The target is a diguanylate cyclase from Alteromonadales.

Target sequence: MTDTLTQIPNRLFINNSFDLEFERCKRYQSNFSLILIDIDHFKQVNDNHGHNVGDDVLIDIALILKQNIRQLDLLGRWGGEEFLIICPETTLLQAEIVAEKIREIIEQFEFLEALKLTCSLGVTQSHSTDNKETIFQRADKALYTAKNSGRNQVILEEK

Starting minibinder: MKLSPEEREKLFKFLPRVYKIFGPQLNELYGIESQEELLRAVEEDEEYAELFYNFYLGVRELVGEFSERR

Every structure and outcome here comes from computation, and none has been measured.

Round 1 gives the binder tyrosine in place of Phe22 and isoleucine in place of Phe66, and its hold on the target is predicted to weaken. Tyr22 keeps target Leu63 and Gln67 but loses Thr4, Leu5 and Lys66, while the smaller Ile66 no longer reaches target Gly80 or Glu82. Either loss of packing could be responsible. The starting sequence remains the working design.

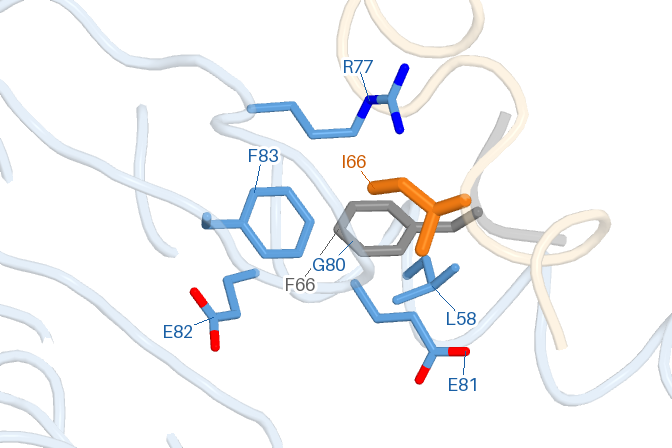
Isoleucine in place of Phe66 near target Leu58, Arg77 and Phe83, with the old side chain gray, the new one orange and target residues blue. Here and below, any dashes link polar atoms that lie close in one sampled model; the description keeps to bonds found in a majority of the models.

Round 2 tries tyrosine in place of Arg17 and threonine in place of Val63, and predicted binding heads sharply downward. The variant cannot be placed reliably on the target. Arg17, on the binder's first helix, normally forms salt bridges with target Asp56 and Asp60, which neutral tyrosine cannot do. On the third helix, threonine brings a hydroxyl to where Val63 meets the target's hydrophobic Leu58 and Ile59. Both are plausible costs.

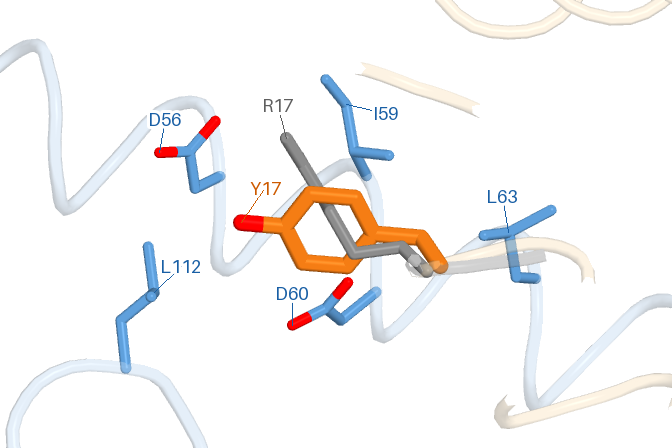
Tyrosine in place of Arg17, overlaid on the earlier pose, with target Asp56, Ile59 and Asp60.

In round 3, with glutamine in place of Phe66 and glutamate in place of Arg70, modelled binding improves. Phe66 lies against target Leu58, Arg77 and the stretch from Gly80 to Phe83. Gln66 keeps Leu58, adds target Phe42, and hydrogen bonds to Asn46, Asp55 and the His51 backbone. An amide can both donate and accept hydrogen bonds, which may suit that polar patch. Position 70 goes from glancing contacts to nothing steady, though its charge reversal could also matter. Both replacements enter the working design.

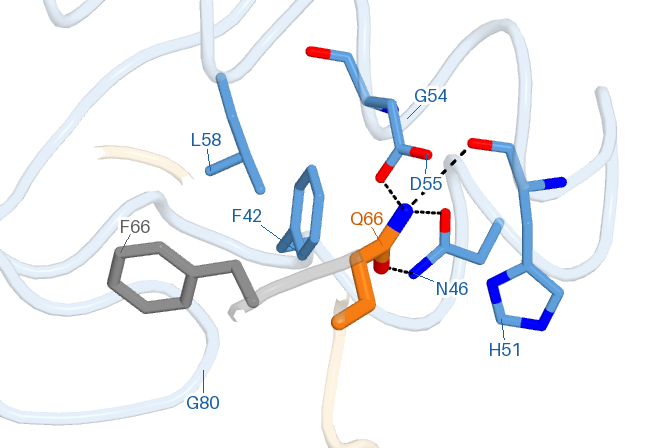
Glutamine in place of Phe66, with target Phe42, Asn46, His51 and Asp55.

The round 4 variant, with glutamate in place of Ile21 and arginine in place of Tyr30, is predicted to bind far less well than the working design. No dependable pose emerges. Ile21 nestles among target Asp60, Leu63, Ile64 and Phe109, so glutamate would probably bury a charge in a mostly oily site beside another acid. The swap at Tyr30 also puts its hydrogen bond to target Asp3 and its packing with Leu5 at risk.

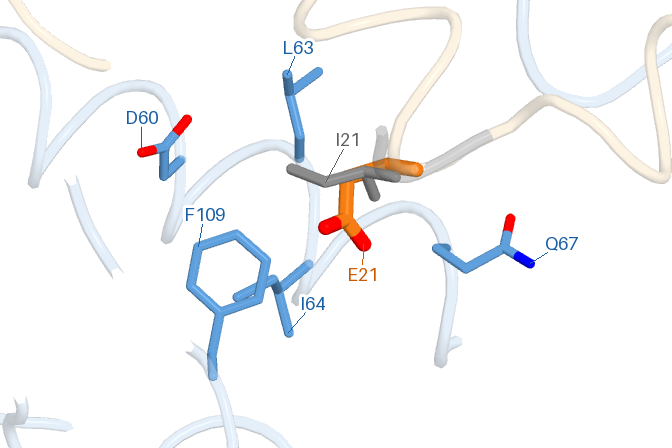
Glutamate in place of Ile21, with target Asp60, Leu63, Ile64 and Phe109.

Round 5 puts valine in place of Phe22, asparagine in place of Gln66 and tryptophan in place of Glu68, and computed affinity decreases as a result. Val22 loses target Leu5 and Leu63, and the shorter Asn66 gives up glutamine's hydrogen bonds. Trp68 finds a hydrophobic patch that Glu68 leaves unused, including target Phe18, Trp78 and Phe136, but binder Leu62 comes away from target Arg77 and Phe83. The new patch apparently does not pay for the losses.

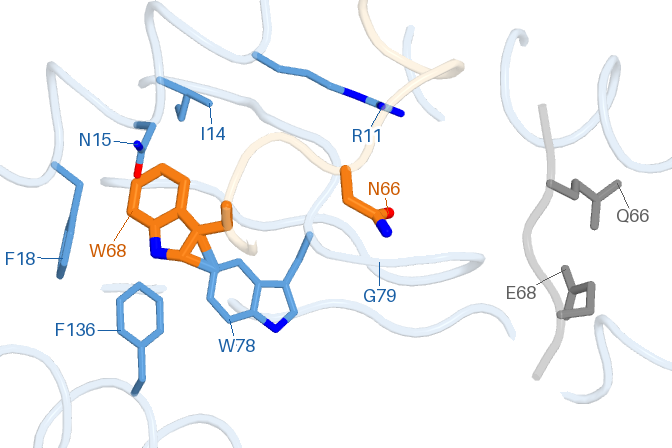
Tryptophan in place of Glu68 and asparagine in place of Gln66, with the old binder overlaid on the new pose, near target Phe18, Trp78 and Phe136.

Round 6 tests methionine in place of Phe22 and arginine in place of Gln25, and the computed verdict is favorable. Met22 retains target Leu5, Leu63 and Gln67 and adds Lys66. Where Gln25 hydrogen bonds to target Gln67, Arg25 reaches the backbone of both Gln67 and Ile69. Binder Val18 also picks up target Leu63, although binder Lys20 loses its bond to the target's Glu110 backbone. Long, flexible side chains may fit the end of this target helix better. The pair is carried forward, with the credit undivided.

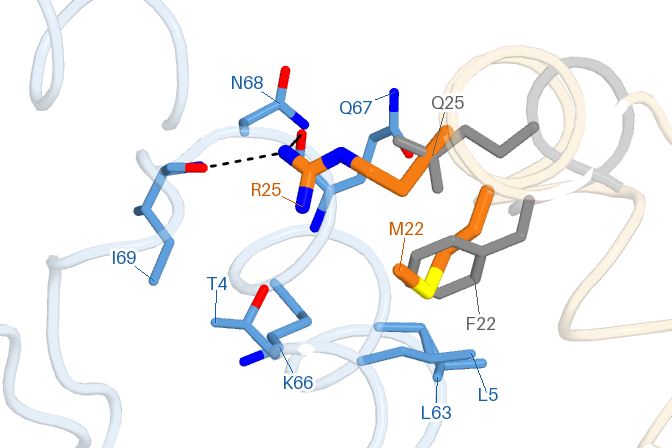
Methionine in place of Phe22 and arginine in place of Gln25, with target Leu63, Lys66, Gln67 and Ile69.

When round 7 introduces tyrosine in place of Arg17 and histidine in place of Glu61, binding is expected to weaken greatly. There is no trustworthy pose to inspect. Glu61's hydrogen bond to target Asn10 may matter, but the common thread with round 2 is removing the positive charge that pairs with target Asp56 and Asp60.

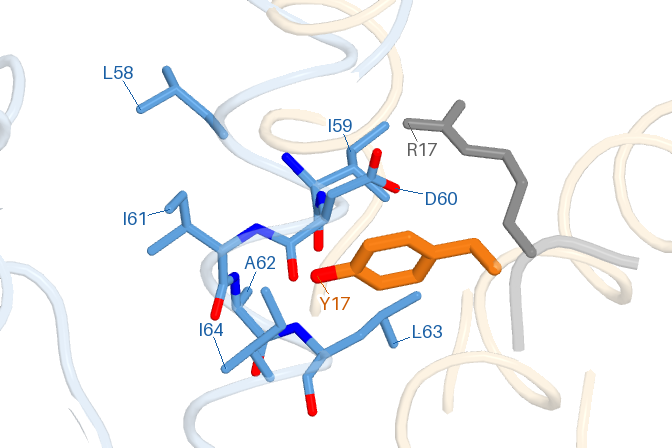
Tyrosine in place of Arg17, superimposed on the earlier pose, with target Ile59, Asp60 and Leu63.

Round 8 pairs tyrosine in place of Arg17 with lysine in place of Gln66, and the predicted direction is steeply down. Again the binder finds no clear placement. In the current working design Gln66 only grazes target Leu58, so it has little contact to lose. Tyr17 has now fared badly with three different partners, which points to the missing arginine without isolating it.

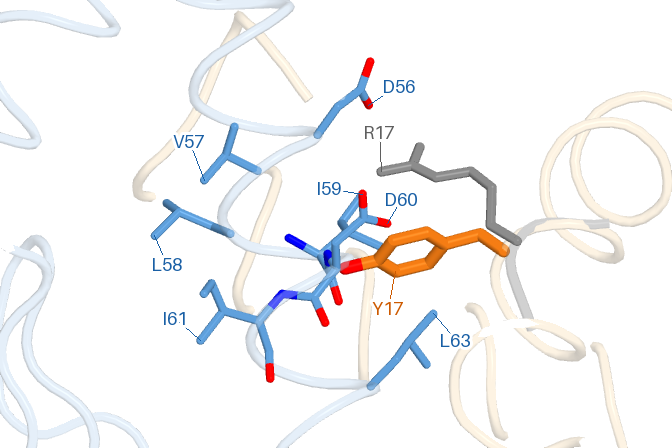
Tyrosine in place of Arg17, set onto the earlier pose, with target Asp56, Val57 and Asp60.

In round 9, with leucine in place of Arg25, tryptophan in place of Tyr48 and valine in place of Leu62, modelled binding worsens greatly. Leucine's side chain cannot make Arg25's hydrogen bonds, and Trp48 loses touch with target Met1. Leu62 sits among target Ile8, Leu75, Gly76, Arg77 and Phe83, with a backbone hydrogen bond to Arg77. Val62 keeps only Gly76 and Phe83, suggesting that it is too short for this pocket.

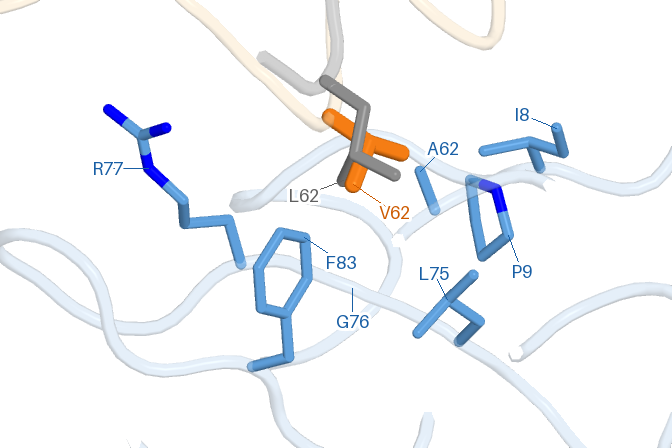
Valine in place of Leu62, with target Ile8, Leu75, Gly76, Arg77 and Phe83.

The round 10 variant has tyrosine in place of Glu47 and lysine in place of Phe55, and its predicted binding falls far short of the working design's. Its position on the target is uncertain. Glu47 touches only target Met1, whereas Phe55 covers target Leu5, Ile8 and Leu63. Putting a charged amine against those nonpolar side chains seems the likelier problem.

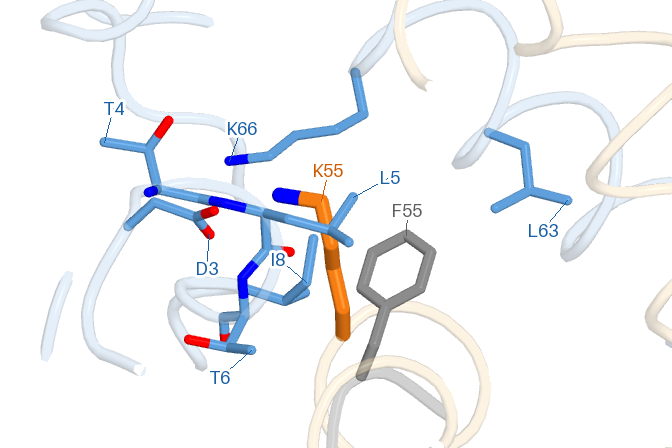
Lysine in place of Phe55, overlaid on the earlier pose, with target Leu5, Ile8 and Leu63.

Round 11 puts leucine in place of Glu47 and tryptophan in place of Phe52, and computed affinity drops sharply. Leu47 lets go of target Met1, Trp52 meets target Leu5 as phenylalanine does, and binder Lys20 regains its bond to target Glu110. These small shifts do not explain so large a drop.

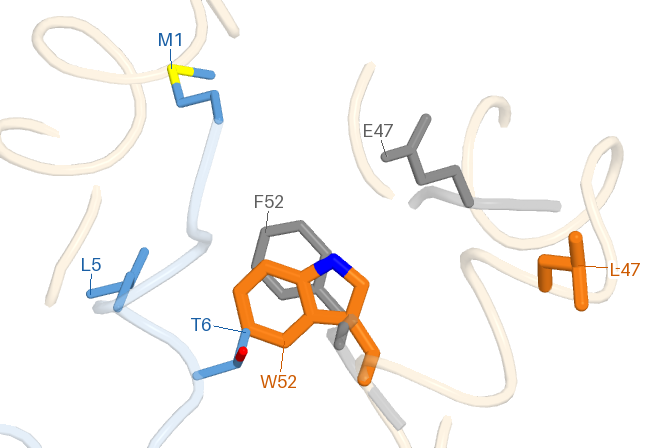
Tryptophan in place of Phe52 and leucine in place of Glu47, with target Met1, Leu5 and Thr6.

Round 12 tests arginine in place of Ile21 and tyrosine in place of Phe55, and the prediction is strongly unfavorable. No convincing complex forms in the model. Both original side chains touch target Leu63, and both replacements add polarity there. Together with round 4, this suggests that position 21 tolerates neither charge, although each test includes a second replacement.

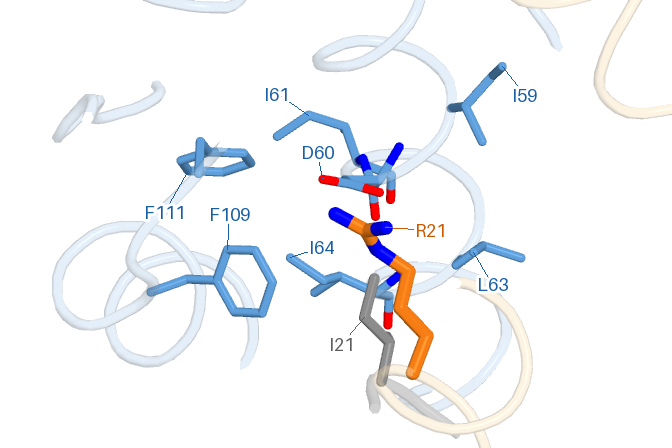
Arginine in place of Ile21, superimposed on the earlier pose, with target Leu63, Ile64 and Phe109.

When round 13 applies lysine in place of Arg25 and proline in place of Glu61, binding is expected to become much weaker. The pose is unresolved. Lysine keeps the charge but lacks arginine's branched set of donors for the target backbone. Proline cannot supply Glu61's side-chain hydrogen bond to target Asn10 and, lacking a backbone NH, may distort the helix right beside binder Leu62.

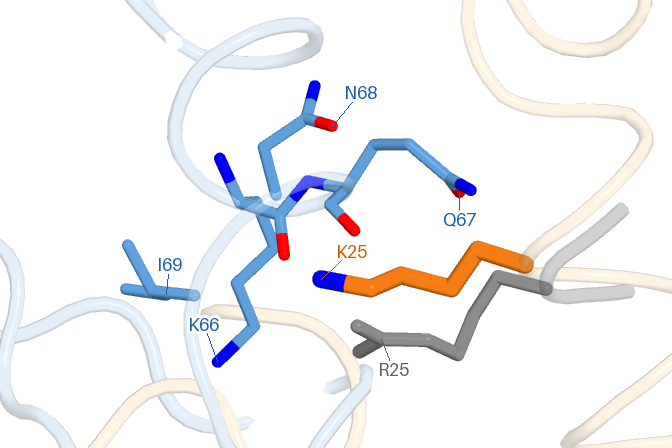
Lysine in place of Arg25, set onto the earlier pose, with target Gln67, Asn68 and Ile69.

Round 14 brings tryptophan in place of Arg60 and phenylalanine in place of Val63, and predicted binding moves far downward. The model settles on no reliable arrangement. Arg60 only brushes target Ile59, but Val63 rests against target Leu58 and Ile59 while its backbone bonds to Arg77. An aromatic ring may be too bulky for that spot.

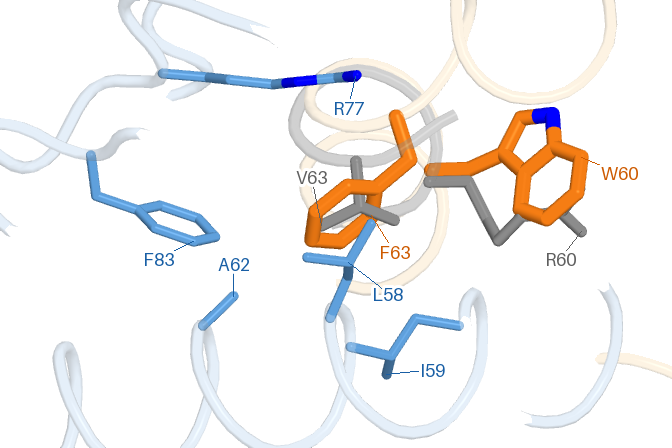
Phenylalanine in place of Val63 and tryptophan in place of Arg60, with target Leu58, Ile59 and Arg77.

In round 15, with alanine in place of Val59 and isoleucine in place of Leu62, modelled binding roughly holds. Ala59 only skims target Ile8 and Ile59, where valine sits snugly. Ile62 trades target Leu75, Gly76 and Phe83 for Ala62 but, unlike Val62, keeps Ile8 and Arg77, including the backbone hydrogen bond. Those may be the more important contacts in the pocket. The working design stays as it is.

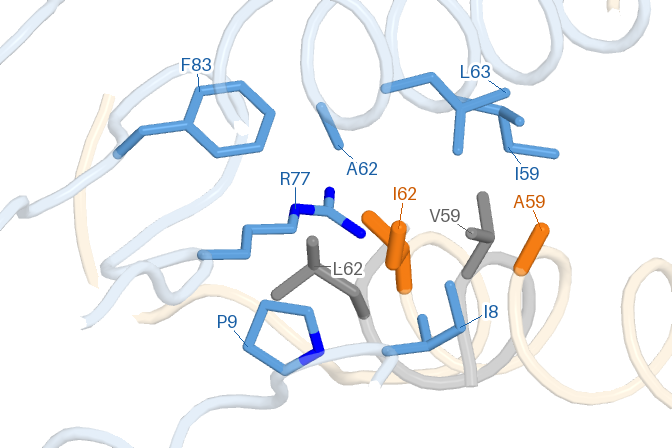
Isoleucine in place of Leu62 and alanine in place of Val59, with target Ile8, Ile59, Ala62 and Arg77.

The round 16 variant, with glutamate in place of Leu29, leucine in place of Ala49 and leucine in place of Gln66, is predicted to bind better than the working design. Position 29 goes from no steady contact to resting on target Leu5. Binder Arg25 joins it there, while binder Phe52 and Phe55 leave that residue. Leu66 lies against target Arg77, replacing glutamine's faint touch on Leu58. Leu49, like alanine, makes no steady target contact, so any effect is probably indirect. All three are kept, and their contributions cannot be separated.

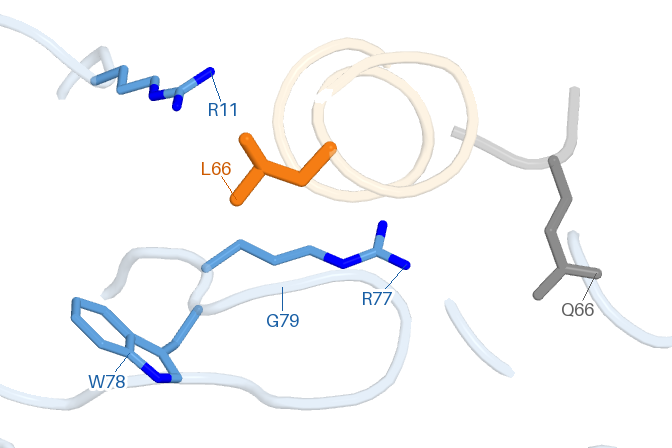
Leucine in place of Gln66, with the old binder overlaid on the new pose, near target Arg11, Arg77 and Trp78.

Round 17 puts isoleucine in place of Arg17, phenylalanine in place of Leu51 and glutamine in place of Glu70, and computed affinity falls steeply as a result. Ile17 touches target Leu63 but forfeits the salt bridges to Asp56 and Asp60. Phe51 keeps target Thr6 and adds Met1 and Leu5, while binder Arg25 comes off Leu5, and Gln70 just grazes target Glu81. As with Tyr17, lost charge pairing is the likeliest cause.

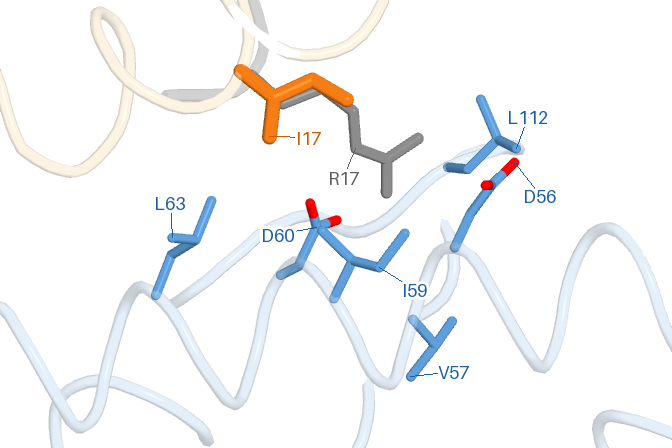
Isoleucine in place of Arg17, with target Asp56, Asp60 and Leu63.

The best design overall is the one from round 16, predicted to bind far better than the start and modelled with a confident interface. It carries Met22, Arg25, Glu29, Leu49, Leu66 and Glu70.

Final sequence: MKLSPEEREKLFKFLPRVYKIMGPRLNEEYGIESQEELLRAVEEDEEYLELFYNFYLGVRELVGELSERE

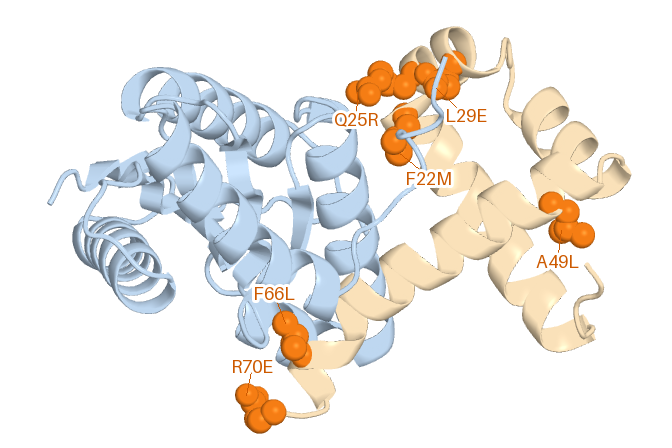
The whole final complex, with the target pale blue, the binder pale orange and side chains that differ from the start as orange spheres.

For this target, the predictions favor a hydrophobic center with polar anchors at its edges. On the binder's first helix, that means arginine at 17 facing target Asp56 and Asp60, and nonpolar Phe14, Val18, Ile21 and Met22 around target Leu63. Arginine at 25 reaches the target backbone at Gln67.

On the third helix, they favor phenylalanine at 52 and 55 near the target's N-terminal loop, leucine or isoleucine at 62 against target Ile8 and Arg77, and a compact valine at 63 against target Leu58 and Ile59. Position 59 seems to tolerate alanine, and both glutamine and leucine at 66 appear in improved designs.

Since the replacements all come in groups, the cautions are inferences. The predictions argue against removing Arg17, putting charged or polar groups at 21 or 55, shrinking 22 or 62 to valine, enlarging 63, and placing proline inside the third helix.